The surface this nanobody covers is a patch of short strands and loops, where hydrophobic side chains lie among exposed backbone groups. It belongs to a bacterial deoxyuridine 5'-triphosphate nucleotidohydrolase, or dUTPase. Every structure and outcome here is a computed prediction, and none comes from an experiment.

Target sequence: MNNINICITKLPNYKDLPLPKHATQQSAGVDLVAAIENNISIKPGQIELVPAGISIAIPEGFEGQVRPRSGLSFKHGITVINAPGTIDSDYRGEIKVPLINLGNKNFTIERGMRIAQLVIAKYEKIEWNLVDQLHINNSRGDAGFGSTGLKSK

Starting nanobody: QVQLVESGGGSVQAGGSLRLSCAASGRTFSIDAMAWFRQAPGKERENVAVIILRIGRTYYAESVKGRFTISRDNAKNTVYLQMNSLKPEDTAVYYCAAWRVSFSRGSFNDLKTYWGQGTQVTVSS

Backbone model:
């Protein structure tokens, strides 16, 4: 696995918070923290868009994915509404985390709290190769596919 | 960009059931969550149920837990609210809502909320 270099800038609300780091050497993502000045309370069923105080430049061919933290989800019912939240390679705005409270108690977010993780993933662009039939193999064995299935003229 | 149309409202006696539907059209592939809200006369609009579309996780207001079920039909871009054991206190206009989050160029303050026009539910004693 080769490391990928990603330019990152701290926005004014980030101030002296440390740069995102992997939670462990084996973690797929780095922690995003709440770059807020005042606490945010999320009532059950509410959504809050929480600033992470950074902007990044993802290289073409890669995407950013904003994923929930398992601890917040398991213990408090806090998750990322659009998980995995895609950050396109041309996005240069502040990363914000749309958290929803699916629990039954108010949840308070404090400055510097780890609120999500960011994973950088490679993707492949596709080109279609249209065919009349797919070969039947051990992956499925779909007898319902038939000779008349996906044919088009 | 997203249009929501509710249906299935009406009148029912206490203890009865109704099933509300919310059909989404337009840029529906970008919707992250859908919800039902309700507003009774003289009260604030309250969240009744939420479903996160990608993973199917749900939230229910305490007043409806065990009686209401939110679900979706992925093939039809439709979200349902099955309302059982209805009480007069459930009388309200029910609104469908949808949320969309985008991480695109430009300003990132892009949490969009879409609302339907509402459907009346009346539960008589």
């Amino acid at each position: 696995m080769n490391n990928i270099n990603i330019c990152i800038t701290k926005l004014p609300n980030y101030k002296d918070l440390p740069l995102p780091k992997h939670a462990t050497q084996q973690s797929a993502g780095v922690d995003l923290v709440a770059a807020i000045e005042n606490n945010i309370s999320i009532k059950p069923g509410q959504i809050e868009l929480v600033p992470a105080g950074i902007s990044i430049a993802i290289p073409e061919g890669f995407e950013g994915q904003v994923r929930p933290r398992s601890g917040l989800s398991f213990k408090h019912g806090i998750t990322v509404i659009n998980a995995p939240g895609t950050i396109d390679s041309d996005y240069r705005g502040e990363i914000k985390v749309p958290l929803i409270n699916l629990g039954n108690k108010n949840f308070t977010i404090e400055r510097g709290m780890r609120i999500a993780q960011l994973v950088i993933a490679k993707y492949e662009k596709i080109e279609w190769n249209l065919v009349d039939q797919l070969h039947i193999n051990n992956s499925r064995g779909d007898a319902g596919f038939g000779s008349t299935g996906l044919k088009s003229k | 960009q997203v249009q929501l149309v509710e249906s299935g409202g009406g009148s029912v006696q206490a203890g009865g059931s109704l099933r509300l539907s919310c059909a989404a059209s337009g840029r529906t592939f970008s919707i992250d969550a859908m919800a039902w809200f309700r507003q009774a006369p003289g009260k604030e609009r309250e969240n009744v149920a939420v479903i996160i579309l990608r993973i199917g996780r749900t939230y229910y207001a305490e007043s409806v837990k065990g009686r209401f079920t939110i679900s979706r039909d992925n093939a039809k871009n439709t979200v349902y609210l099955q309302m059982n054991s209805l009480k007069p206190e459930d009388t309200a206009v029910y609104y469908c809502a949808a949320w969309r989050v985008s991480f695109s160029r430009g300003s990132f303050n892009d949490l969009k909320t879409y609302w339907g026009q509402g459907t009346q539910v009346t539960v008589s004693s």

Residues are numbered sequentially along each chain, without an antibody numbering scheme. Each step mutates the nanobody and is compared with the parent, the best design up to that point.

Q: What does Gly106Ser do in CDR3, where the glycine only brushes the target's Tyr91?

A: It is predicted to strengthen binding, and Ser106 is carried forward. The serine makes no steady target contact, and the binder's Phe103 loses its packing on the target's Thr86, so contacts don't explain the gain. Serine is less flexible than glycine and may help shape the loop.

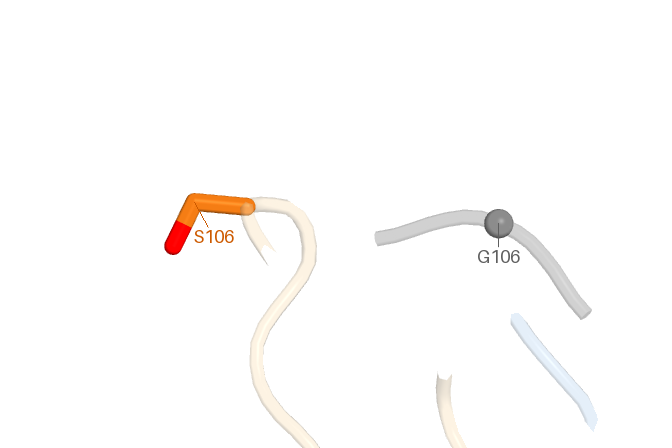
Gly106Ser, with the old binder laid onto the new pose: close-ups show old side chains in gray, new ones in orange and target residues in blue, though none is near enough to draw here. These views use one predicted model apiece and draw its polar contacts as dashes; the description keeps to bonds found in a majority of the models.

Q: What about Asp32Gln, Ala33Val and Asp110Trp together? The two CDR1 residues rest on the target's Ile81, while Asp110 in CDR3 grazes its Leu49.

A: Predicted binding weakens sharply, and the parent stays. The complex cannot be modelled with confidence, leaving no new contacts to read. All three side chains grow, so crowding is plausible, but no single mutation can be blamed.

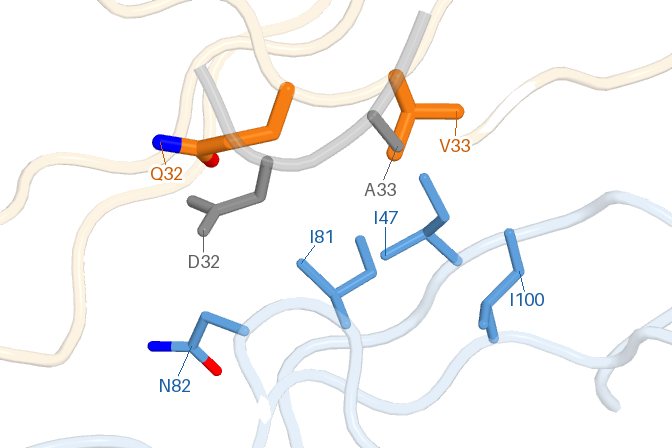
Ala33Val and Asp32Gln, with target residues Ile47, Ile81, Asn82 and Ile100.

Q: How do Arg54Lys, Arg105Pro and Leu111Val fare? On the target, Arg54 of CDR2 lightly touches Ala83 and Pro84, Arg105 of CDR3 packs against Asp90, and Leu111 of CDR3 covers Ile47 and Leu49.

A: The trio is predicted to weaken binding and is dropped. Lys54 stays in loose contact, Pro105 trades Asp90 for a brush with Tyr91, and Val111 hardly reaches the leucine's partners. The binder's framework Asn47 also loses its hydrogen bond to the backbone of the target's Gly45. Shorter side chains may loosen the fit in several places.

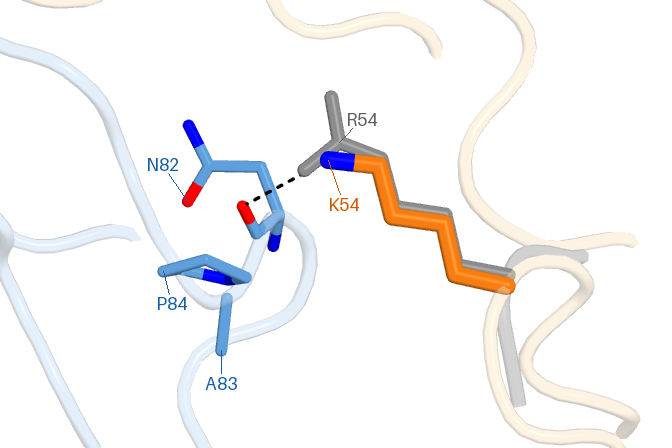
Arg54Lys, with the target's Asn82, Ala83 and Pro84.

Q: In CDR3, Asn109 just reaches the target's Lys96. What happens with Asn109Leu?

A: Binding is predicted to weaken, so the asparagine stays. Leu109 packs against the target's Leu49 and Lys96, but the binder's Leu111 loses its hold on Leu49. The new leucine may simply compete for a surface that was already covered.

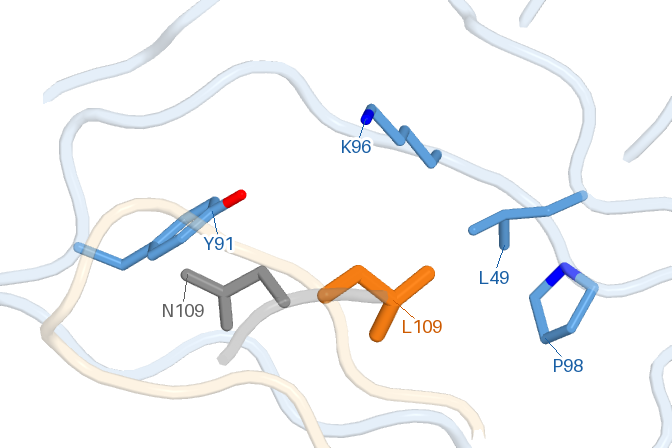
Asn109Leu, with the target's Leu49, Tyr91, Lys96 and Pro98.

Q: What comes of Trp99His, Ser107Gly and Asp110Glu, all in CDR3? Trp99 lies against the target's Ile47, Ser107 has no lasting contact, and Asp110 skims the target's Leu49.

A: Together they are predicted to strengthen binding, and all three enter the parent. His99 still packs on Ile47, Glu110 still skims Leu49, and Gly107 lightly meets the target's Tyr91, Gly93 and Glu94. The binder's Asn109 gains a hydrogen bond to Tyr91 and its Arg54 settles on Ala83, although Leu111 slips off Leu49. The loop may be seating differently, but the credit belongs to the set.

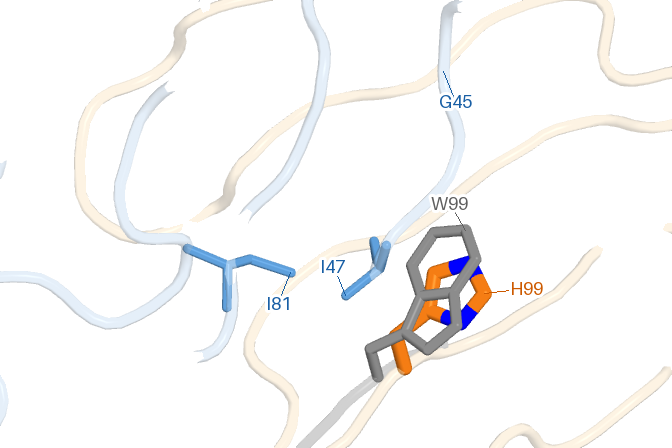
Trp99His, with the target's Gly45, Ile47 and Ile81.

Q: Asn109 now hydrogen-bonds to the target's Tyr91 and the backbone of Glu94, and packs against Lys96. What does Asn109Glu change?

A: This step is predicted to strengthen binding, and Glu109 is kept. Its backbone hydrogen-bonds to Tyr91 and Lys96, and it also bonds to the backbone of Lys96 and packs against that residue. The binder's Val101 gains packing on the target's Ile81 as Ala33 loses it, and Arg105 gives up a salt bridge to the target's Asp90. The hydrogen bonds probably anchor CDR3, and a negative charge may suit the neighboring lysine.

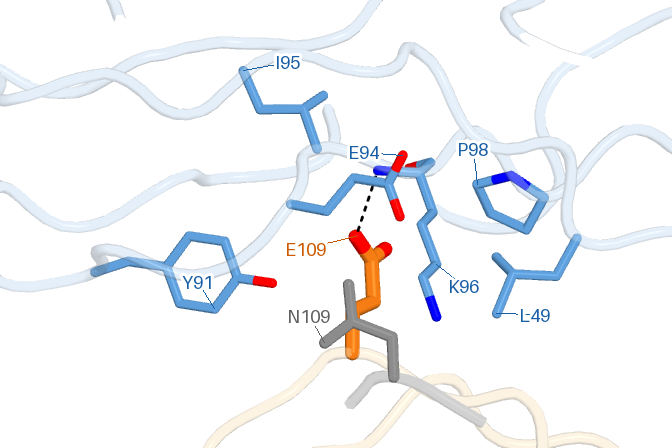
Asn109Glu, with target residues including Tyr91, Glu94 and Lys96.

Q: And Glu109Leu, which replaces the residue bonded to the target's Tyr91 and Lys96?

A: Weaker binding is predicted, and the parent keeps its glutamate. Leucine retains the packing on Lys96 and one backbone hydrogen bond to it, but the other bonds disappear. Having lost to both asparagine and glutamate, leucine suggests that packing alone is not enough at this polar spot.

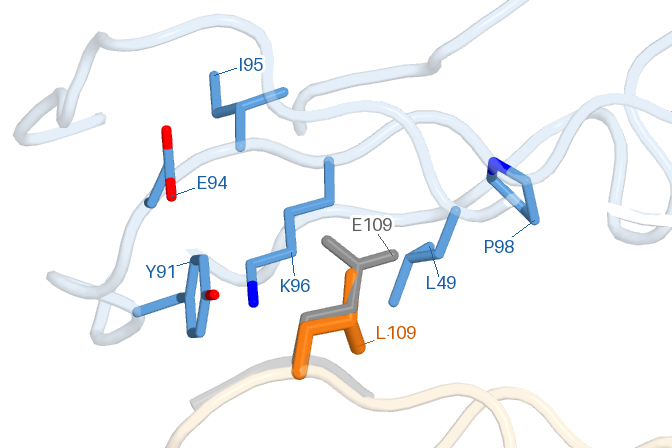
Glu109Leu, with target residues including Leu49, Tyr91 and Lys96.

Q: Ser106 has no steady contact with the target. What follows from Ser106Gly?

A: The reversal is predicted to weaken binding greatly, so the serine remains. Glycine makes no steady contact either, and the target's Ile81 swaps the binder's Val101 for Ala33. That hardly explains so large a loss, but serine now beats glycine in two backgrounds, which fits a role in holding the loop's shape.

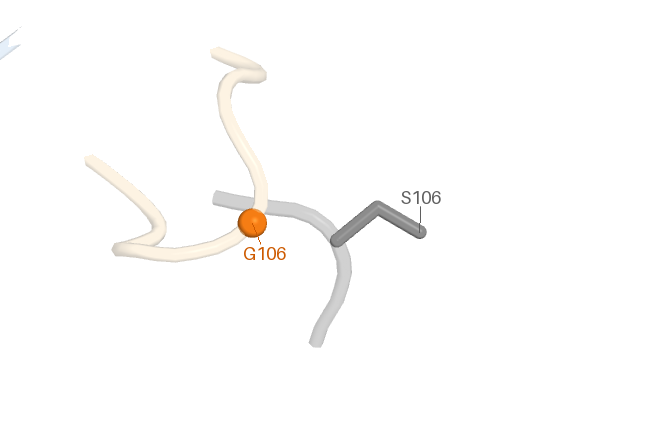
Ser106Gly, with no target residue close enough to draw.

Q: What does Leu111Val do by itself, with the leucine spanning the target's Ile47 and Leu49?

A: It is predicted to weaken binding substantially and is discarded. Valine reaches only Ile47. The binder's Asn47 and Glu109 lose their hydrogen bonds to the backbones of the target's Gly45 and Lys96, and new contacts with its Ile81, Gly103 and Asn104 do not compensate. Leucine's extra length seems to be needed to bridge both hydrophobic side chains and keep the binder seated.

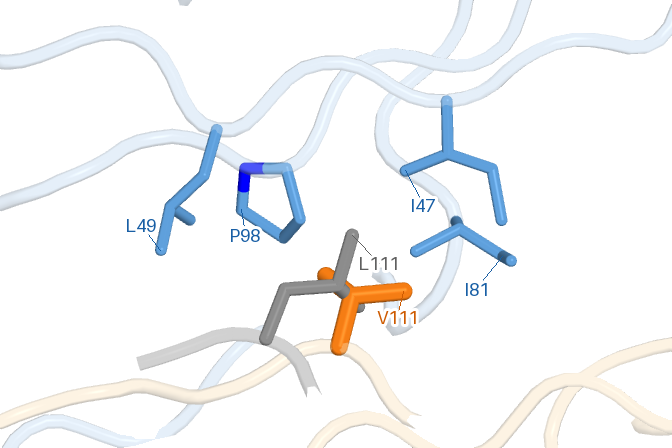
Leu111Val, with the target's Ile47, Leu49, Ile81 and Pro98.

Q: How about Asp32Asn, Tyr59Trp and Val101Phe? On the target, Asp32 meets Ile81 and Asn82, Tyr59 of CDR2 covers Pro44, Gly45 and Leu102, and Val101 of CDR3 touches Ile81, Asn82 and Pro98.

A: Predicted binding is about the same, and the parent stands. Asn32 and Trp59 keep the old partners, with the tryptophan adding a hydrogen bond to the backbone of the target's Gly103. Phe101 leaves Ile81 and reaches Leu49 and Lys96, while the binder's Glu109 loses part of its grip on Lys96. Gains and losses may cancel.

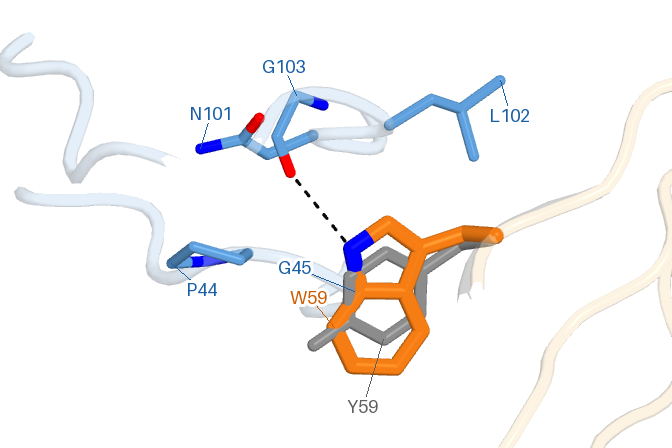
Tyr59Trp, with target residues including Pro44, Gly45, Leu102 and Gly103.

Q: What is the effect of Arg54Asp, Phe108Asn and Glu110Ala? Arg54 hydrogen-bonds to the backbone of the target's Asn82 and Ala83, Phe108 of CDR3 rests on its Gly93, and Glu110 is at the fringe of its Leu49.

A: The combination is predicted to weaken binding severely and is set aside. No reliable pose emerges. Aspartate cannot donate hydrogen bonds as arginine does, and asparagine lacks phenylalanine's broad packing face. Either could matter, but their effects cannot be separated from each other or from Glu110Ala.

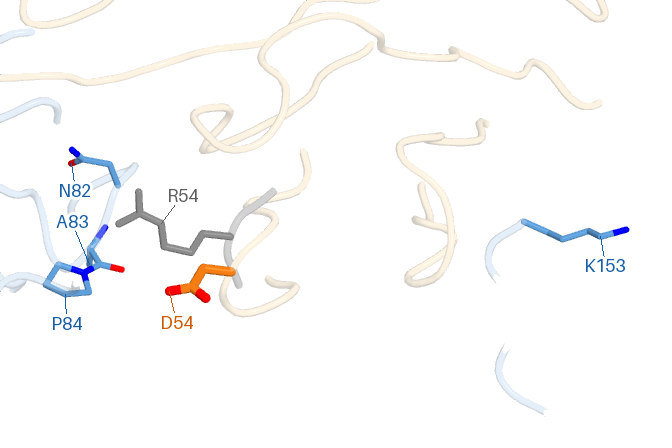
Arg54Asp, with the target's Asn82, Ala83, Pro84 and Lys153.

Q: In CDR2, Ile52 leans on the target's Leu102. What does Ile52Leu bring?

A: It leaves predicted binding essentially unchanged, and the isoleucine stays. Leu52 packs against the target's Ile81 and Ile100 instead, apparently exchanging one hydrophobic contact for others of similar worth.

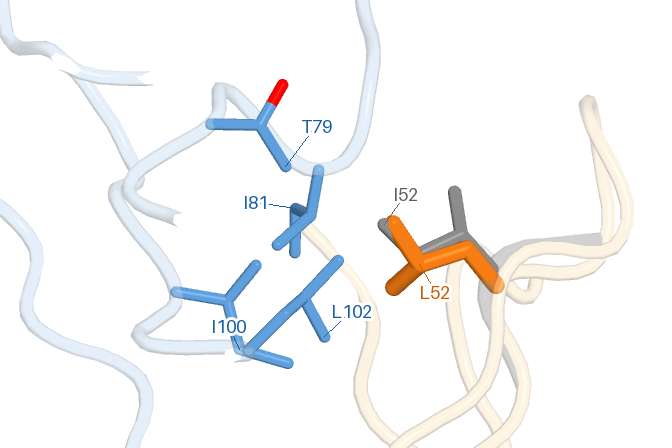
Ile52Leu, with the target's Thr79, Ile81, Ile100 and Leu102.

Q: What about Lys112Arg, at a CDR3 position with no stable target contact?

A: The prediction barely moves, so the parent is retained. Arginine finds no steady partner either, as might be expected when one long, positive side chain replaces another outside the interface.

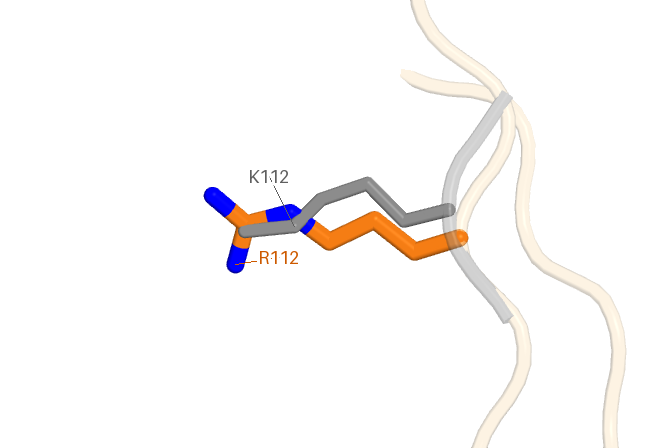
Lys112Arg, with no target residue near enough to show.

Q: How do Arg100Glu, Glu109Leu and Leu111Val behave together? Arg100 in CDR3 has no steady contact, Glu109 bonds to the target's Tyr91 and Lys96, and Leu111 lies across its Ile47 and Leu49.

A: Much weaker binding is predicted, and none is adopted. Glu100 finds no partner, Leu109 packs on Leu49 and Lys96 without hydrogen bonds, and Val111 holds only Ile47. Covering Leu49 from position 109 does not seem to rescue the valine. Those two mutations each did harm alone, so the effect of Arg100Glu remains unknown.

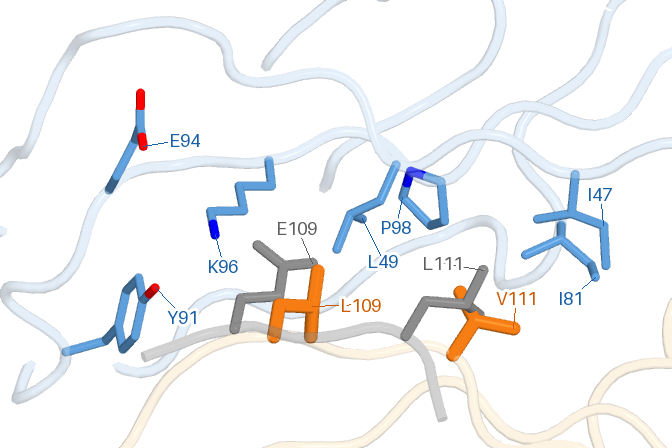
Glu109Leu and Leu111Val, with target residues including Ile47, Leu49, Tyr91 and Lys96.

Q: Asp32 sits against the target's Ile81 and Asn82. What does Asp32Ser do?

A: It is predicted to weaken binding, and the aspartate stays. Serine touches the same two residues, so the contacts offer no clear explanation. Its smaller size may leave a looser fit.

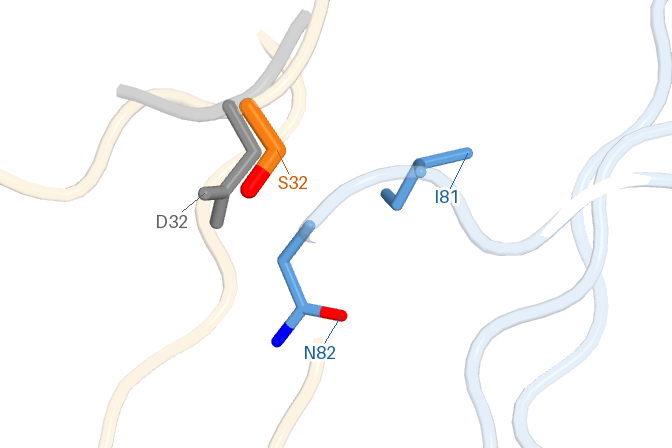
Asp32Ser, with the target's Ile81 and Asn82.

The best design overall is the parent formed by Asn109Glu, which also carries Trp99His, Gly106Ser, Ser107Gly and Asp110Glu. All five mutations lie in CDR3. It is predicted to bind far more strongly than the starting nanobody, with a confidently modelled interface.

Final nanobody: QVQLVESGGGSVQAGGSLRLSCAASGRTFSIDAMAWFRQAPGKERENVAVIILRIGRTYYAESVKGRFTISRDNAKNTVYLQMNSLKPEDTAVYYCAAHRVSFSRSGFEELKTYWGQGTQVTVSS

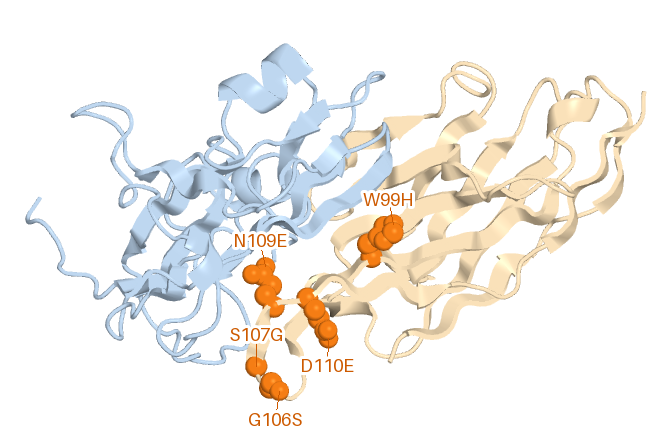
The whole final complex, with the target in pale blue, the binder in pale orange and side chains that differ from the start as orange spheres.

Against this target, the predictions favor a binder that covers the hydrophobic side chains and hydrogen-bonds along their edges. In CDR3, that means a leucine at 111 to span the target's Ile47 and Leu49, glutamate at 109 beside its Tyr91 and Lys96, and serine at 106, probably for loop shape. The binder's His99, Val101, Phe103 and Phe108 add packing.

Elsewhere in the model, the binder's Asp32 fits against the target's Ile81 and Asn82, while Asn47, Arg54 and Arg57 donate hydrogen bonds to the target's Gly45 backbone, Asn82 and Ala83 backbone, and Ser73, respectively. An aromatic residue at binder position 59 covers the target's Pro44, Gly45 and Leu102. Binder positions 52 and 112 tolerate conservative swaps.

The predictions argue against valine at 111, leucine at 109, glycine at 106 and serine at 32. They also call for caution with enlarging 32, 33 and 110 together, or stripping the long side chains from 54, 108 and 110 at once.